# Mutations in a minibinder modelled against RelE

The starting design was a helical minibinder of 93 residues that lay with its third helix across the strands of the addiction module toxin RelE. All structures and binding effects described here were computed, and none was measured experimentally.

Target sequence: MAYKINYKKSVTKDLNKIDKKQCKRLLNKIEKELSLFPEKGKELVGNFKGLFSYRSGDYRVIYSILADNNILILRVVHRKEVYK

Starting design: SKDRKEVRKILKQILKTVRELIKVVEKDPKEGKKLKQKLLKLAKKLDKKMGEAGIISENATILRTMIEFMVAHEISTRAAAQDLEKQAKAALN

Predicted complex (target, then binder):
Amino acid sequence: MAYKINYKKSVTKDLNKIDKKQCKRLLNKIEKELSLFPEKGKELVGNFKGLFSYRSGDYRVIYSILADNNILILRVVHRKEVYK
Amino acid sequence: SKDRKEVRKILKQILKTVRELIKVVEKDPKEGKKLKQKLLKLAKKLDKKMGEAGIISENATILRTMIEFMVAHEISTRAAAQDLEKQAKAALN
């Protein structure tokens, strides 16, 4: 029973910063793994129930699980600090 | 750099506002809501400035996401506000 994956508008900007090959791999993992195993990620912070983090290579995907078998992807971020 | 200083200034404003929220969030719903809206505005300003400057920070991104989540779900516990404080401190390191 697969969850429907929804992406918050801001995620488009997050994904545009990622190399296209890595972006395709990341999206594929989200659509494949999180849709089937929505609790594969870990709760991001204990007092923010329903806010999860999933690690894929150098990237962290932050998401929430919504009613009616829906997942909302909130952010995609590189796991390491990068400054100009 | 100037851009890093501005990002840190916004993060310090967020930390200050979170500390105010911790004091009132369970005792004064009106003031708590006002402070959460202020946090949301600061989080948007932070994201815009980081995007313009090309600055990537996992801790700052997590902080913004937590603030947005708190507002969206009307989270009003002191423990959650304390977690915001910890995250703001992490983003400043």

Binder residues Met66, Phe69, Met70, Ile75, Ala80 and Leu84 surrounded Phe48 in a RelE loop. The binder's Asp83 hydrogen-bonded to RelE Asn47, while its Glu58 and Glu68 formed salt bridges with RelE Arg60 and Lys8, respectively. Below, target residues are marked RelE; all others belong to the binder.

## 1. Glu58Asp and Ala79Ile

Glu58 in helix 3 paired with RelE Arg60, and Ala79 in helix 4 touched RelE Asn47. Mutating both was predicted to weaken binding greatly. No reliable pose emerged, so neither the shorter acid nor the bulkier isoleucine could be singled out.

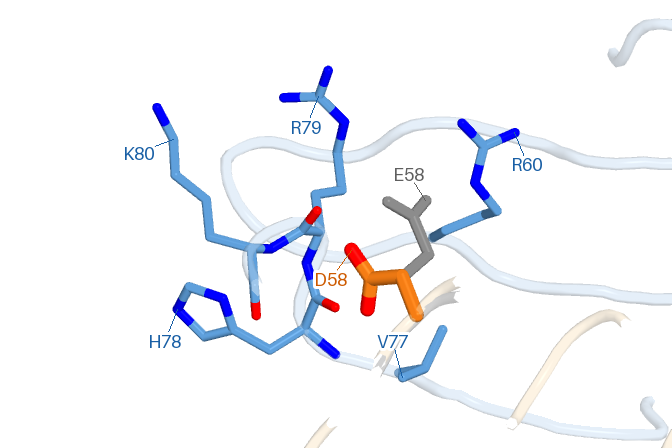
Glu58Asp overlaid on the earlier pose, with the old side chain gray, the new one orange, and RelE residues including Arg60 and Arg79 blue. Dashes in these pictures mark polar contacts in a single prediction; the text counts only contacts that most of the models share.

## 2. Ala53Val, Asn59Asp and Ile62Val

Ile62 in helix 3 rested against RelE Leu44, while Ala53 and Asn59 grazed RelE Lys84 and Glu81. Computed binding fell sharply, leaving the binder's placement uncertain. Reduced hydrophobic packing and repulsion between acids were possible causes.

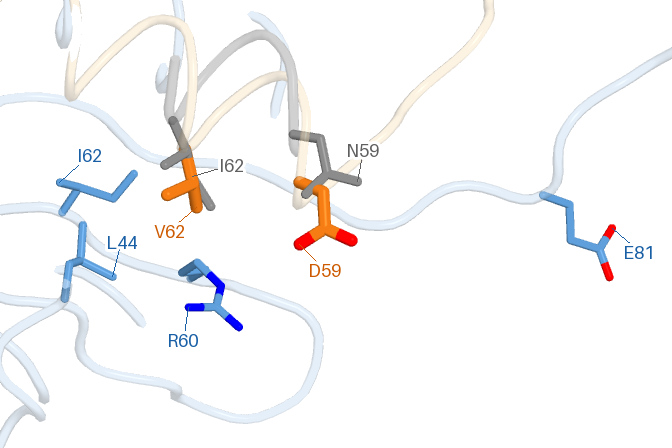
Ile62Val and Asn59Asp with RelE Leu44 and Glu81.

## 3. Ile56Arg, Glu68Trp and Ile75Leu

The loop residues Ile56 and Ile75 contacted RelE Val82 and Phe48, and Glu68 paired with RelE Lys8. The variant was expected to hurt binding severely and could not be placed with confidence. Removing an acid and adding an arginine may have suited this basic surface poorly.

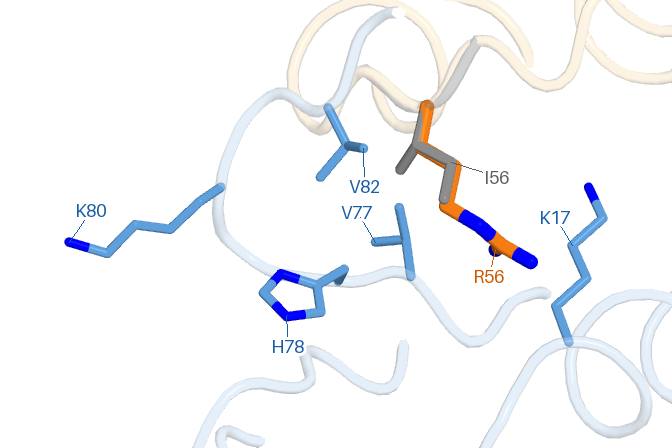
Ile56Arg superimposed on the earlier pose, near RelE His78 and Val82.

## 4. Glu6Lys and Ala79Lys

Glu6 in helix 1 had no lasting target contact, whereas Ala79 touched RelE Asn47. The two lysines were predicted to be deleterious. Lys79 kept the contact, but Asp83 lost its hydrogen bond to the RelE Asn47 backbone, which may have contributed along with the added positive charge.

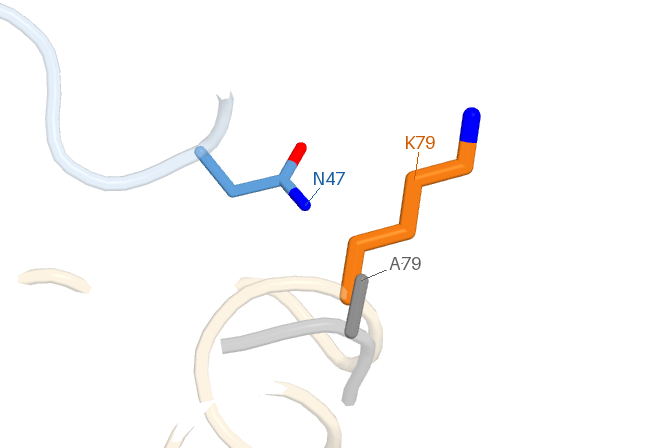
Ala79Lys beside RelE Asn47.

## 5. Ile56His and Met66Tyr

Ile56 shared a backbone hydrogen bond with RelE Val82, and Met66 in helix 3 lay against RelE Val45 and Phe48. Computed binding dropped steeply. No dependable pose was available, although a rigid tyrosine might have crowded a site occupied by flexible methionine.

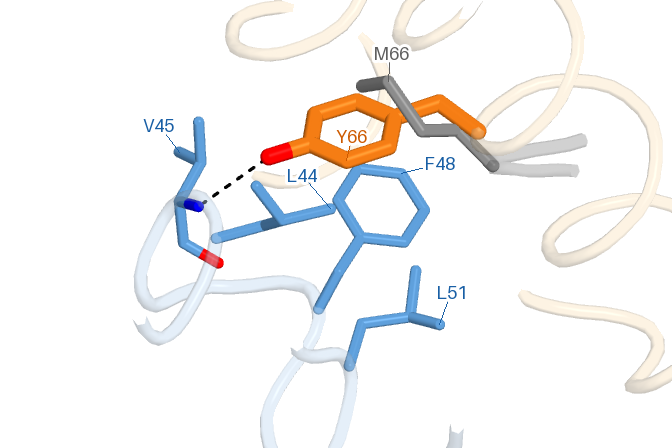
Met66Tyr with RelE Val45 and Phe48.

## 6. Ala53Glu, Ile55Val and Asn59Tyr

Ile55, in the loop after helix 2, packed against RelE Tyr83; Ala53 and Asn59 made only glancing contacts nearby. These mutations were predicted to be strongly deleterious. The modelled complex was too uncertain to explain why.

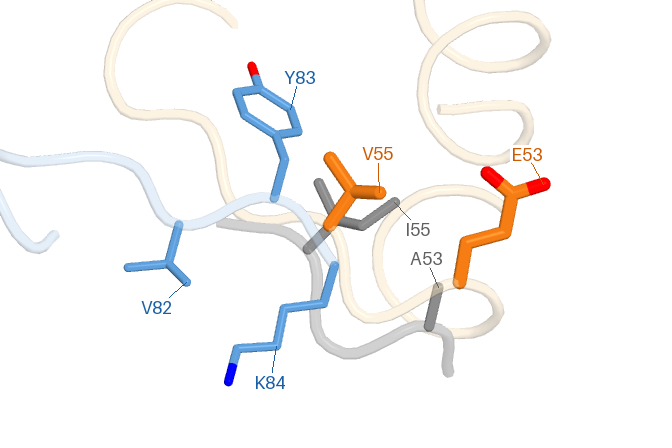
Ile55Val and Ala53Glu near RelE Tyr83 and Lys84.

## 7. Met66Leu and Phe69Trp

In helix 3, Met66 touched RelE Val45 and Phe48, and Phe69 touched RelE Phe48, Gly50 and Leu51. The pair of mutations was predicted to strengthen binding, and the variant became the working design.

Both positions kept their partners. Trp69 also reached RelE Ser64 and Leu74 and hydrogen-bonded to the backbone of RelE Lys49. Its larger ring and NH donor plausibly outweighed packing lost elsewhere, although this variant did not separate the two mutations.

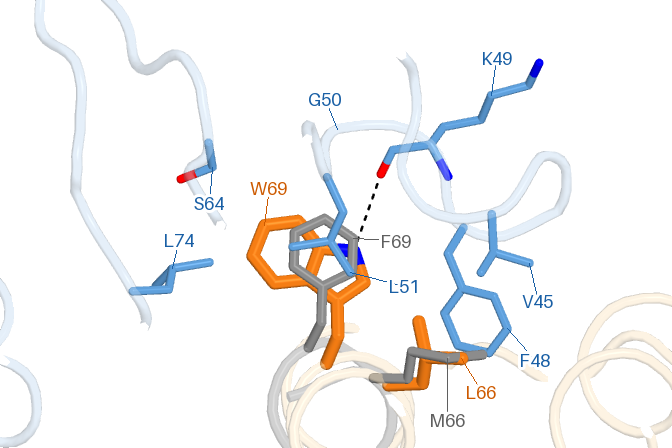
Phe69Trp and Met66Leu among RelE Val45, Phe48, Lys49 and Leu74.

## 8. Glu58Phe, Glu68Gly and Asp83Leu

Glu58 paired with RelE Arg60, Glu68 now only brushed RelE Lys8, and Asp83 in helix 4 hydrogen-bonded to RelE Asn47. Replacing all three acids was expected to hurt greatly. No convincing pose remained, perhaps because polar bonds were removed and glycine loosened the helix.

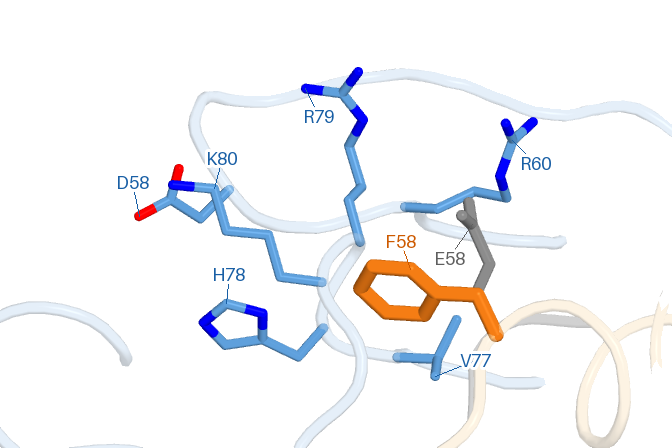
Glu58Phe laid onto the earlier pose, near RelE Arg60 and Arg79.

## 9. Gly51Asp, Ala79Glu and Ala90Glu

Gly51 in helix 2 and Ala90 in helix 4 lacked stable contacts, and Ala79 now scarcely reached RelE Asn47. Computed binding went up, and all three mutations were carried forward.

Asp51 formed salt bridges with RelE Lys13 and Lys17, while neither glutamate gained a partner. Asp51 was therefore the likeliest contributor, though the overall negative charge may also have helped.

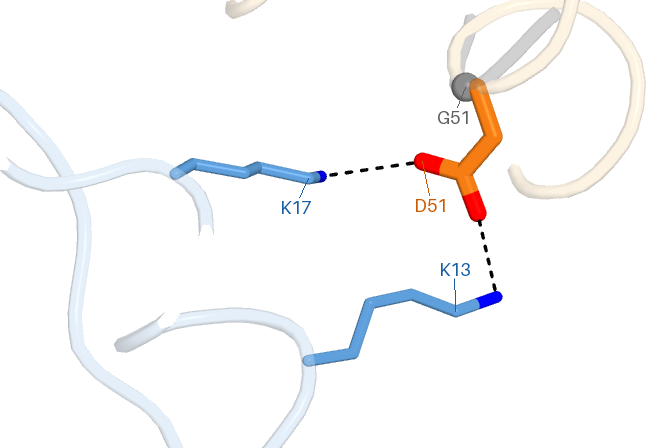
Gly51Asp with RelE Lys13 and Lys17.

## 10. Thr61Trp and Asp83Gln

Thr61 in helix 3 sat against RelE Arg75 and Val77, and Asp83 bonded to both the side chain and backbone of RelE Asn47. The variant was predicted to weaken binding substantially and had no well-defined pose. Tryptophan may have been too large, or glutamine may have disrupted the hydrogen bonds.

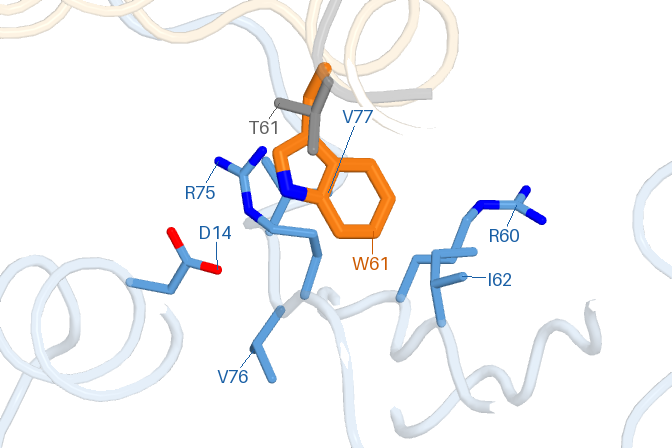
Thr61Trp near RelE Arg75 and Val77.

## 11. Met50Leu and Arg64Ile

Met50 in helix 2 had no persistent target contact, while Arg64 in helix 3 lay near the similarly charged RelE Arg75. The mutations were predicted to be beneficial and entered the working design. Leu50 gained no contact and Ile64 only grazed RelE Arg75, suggesting that relief of repulsion mattered more than new packing.

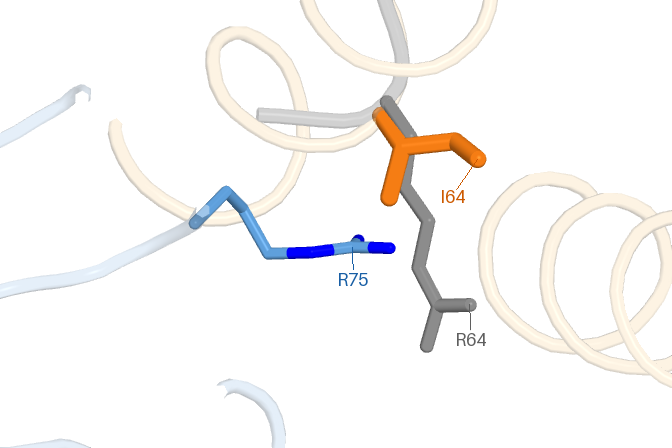
Arg64Ile beside RelE Arg75.

## 12. Ile56Arg, Trp69Ala and Glu79Leu

Trp69 spanned the site between RelE Phe48 and Leu74. Ile56 lightly touched RelE Val77 and His78, as Glu79 did RelE Asn47. Computed binding went down sharply. Ala69 lost the hydrogen bond and nearly all packing, which probably outweighed the backbone bond from Arg56 to RelE Val82 and the closer contact of Leu79.

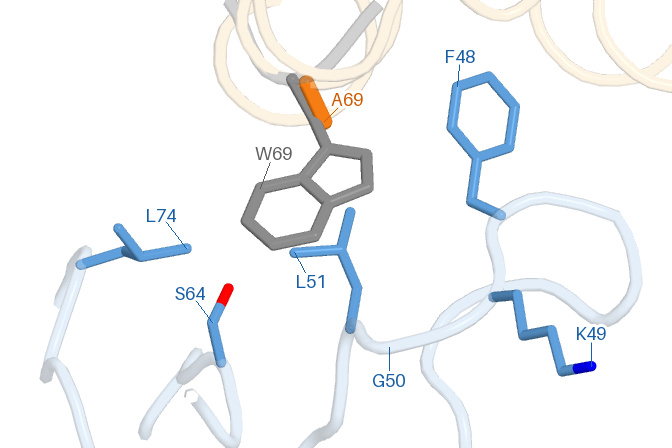
Trp69Ala with RelE Phe48, Lys49, Leu51 and Leu74.

## 13. Asp51Thr, Glu58Tyr and Asp83Tyr

Asp51 and Glu58 paired with RelE Lys17 and Arg60, and Asp83 bonded to RelE Asn47. The substitutions were predicted to be highly deleterious. Both tyrosines still packed against the target, but these polar interactions disappeared, as did the Glu68 salt bridge. Packing apparently could not replace them.

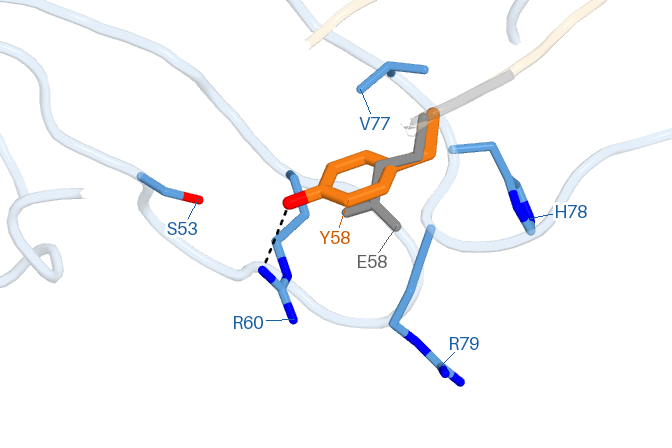
Glu58Tyr near RelE Arg60, Val77 and Arg79.

## 14. Asp47Glu and Glu79Val

Asp47 in helix 2 formed salt bridges with RelE Lys13 and Arg75, while Glu79 skimmed RelE Asn47. The variant was predicted to be neutral and was not retained. Glu47 kept only the bridge to RelE Arg75 and approached the acidic RelE Asp14. Asp51 picked up RelE Lys13 and Val79 packed against RelE Asn47, possibly compensating.

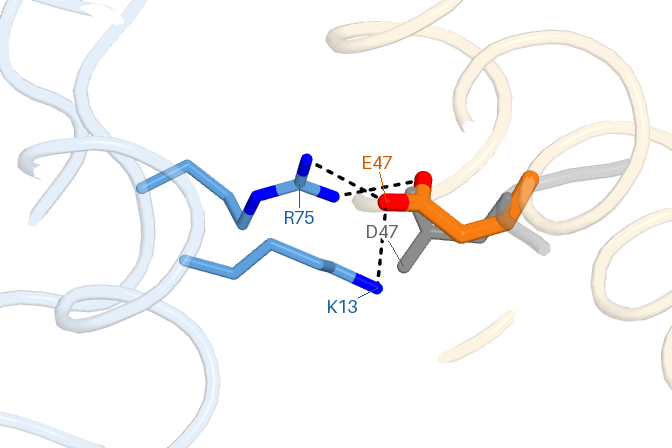
Asp47Glu with RelE Lys13 and Arg75.

## 15. Ile67Val and Glu79Lys

Ile67 in helix 3 had no regular target partner, and Glu79 was marginally in contact with RelE Asn47. Computed binding stayed about level, and the working design was kept. Contacts were unchanged, suggesting that lysine at position 79 was tolerated and might not alone explain variant 4.

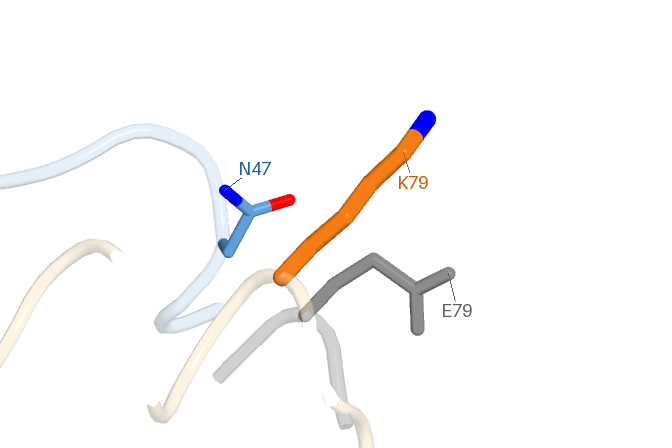
Glu79Lys beside RelE Asn47.

## 16. Glu58Asp, Met70Tyr and Asn93Gln

Glu58 contacted RelE Arg60, Val77 and Arg79, Met70 touched RelE Phe48, and the terminal Asn93 had no steady partner. The variant was expected to hurt binding. Asp58 kept the salt bridge but lost RelE Val77, while Tyr70 still met RelE Phe48. Together with variant 1, this suggested a preference for the longer acid, though neither variant isolated it.

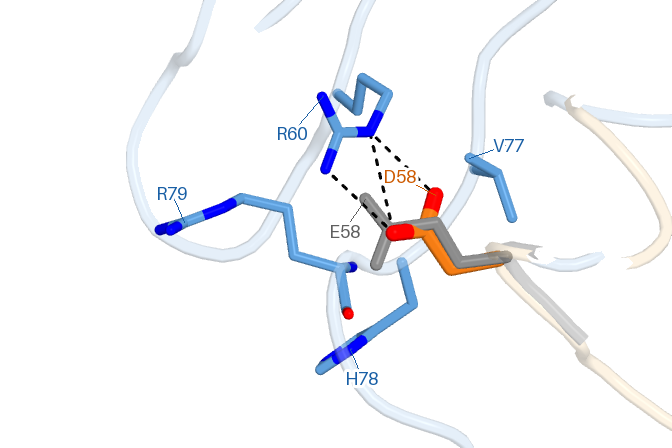
Glu58Asp with RelE Arg60, Val77 and Arg79.

## 17. Thr61Val, Leu66Met and Glu79Ala

Thr61 lay against RelE Arg75 and Val77, Leu66 against RelE Val45 and Phe48, and Glu79 just reached RelE Asn47. The predicted effect was neutral, and the mutations were not adopted. The replacements kept the same partners, consistent with tolerance of similar sizes at positions 61 and 66. Asp83 lost its bond to the target backbone, so that loss alone seemed insufficient to explain variant 4.

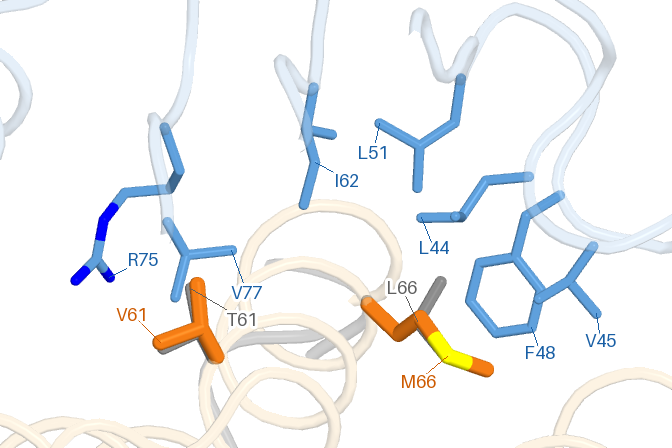
Leu66Met and Thr61Val with RelE Val45, Phe48, Arg75 and Val77.

## The final design and what RelE favors

Variant 11 was the best overall and was predicted to bind far more strongly than the starting design. It carried Met50Leu, Gly51Asp, Arg64Ile, Met66Leu, Phe69Trp, Ala79Glu and Ala90Glu.

Final design: SKDRKEVRKILKQILKTVRELIKVVEKDPKEGKKLKQKLLKLAKKLDKKLDEAGIISENATILITLIEWMVAHEISTREAAQDLEKQAKEALN

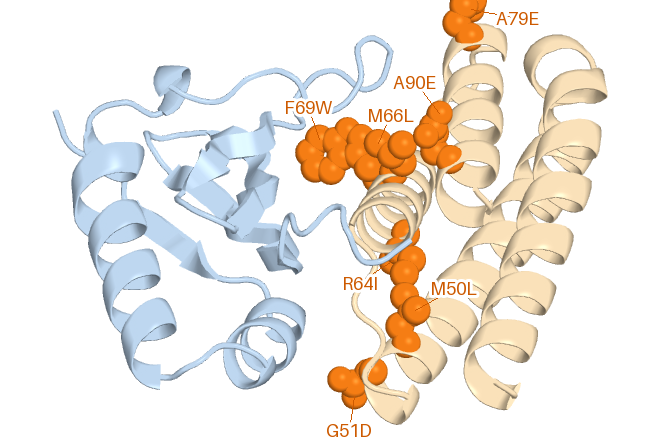
The final complex, with RelE pale blue, the binder pale orange and side chains that differ from the start as orange spheres.

The predictions favored a hydrophobic cluster around RelE Phe48, with tryptophan at position 69 and leucine or methionine at 66, supported by Met70, Ile75, Ala80 and Leu84. They also favored acids facing the target's basic residues: Asp47 and Asp51 toward RelE Lys13, Lys17 and Arg75, Glu58 toward RelE Arg60, and Glu68 toward RelE Lys8. Asp83 supplied hydrogen bonds to RelE Asn47. Position 61 accepted compact threonine or valine, and position 79 appeared permissive.

Because mutations were always combined, the features to avoid remained inferences. The predictions disfavored designs with a positive charge at position 64, bulky aromatics at 61 or 66, a small residue at 69, or any tested replacement of Glu58 or Asp83.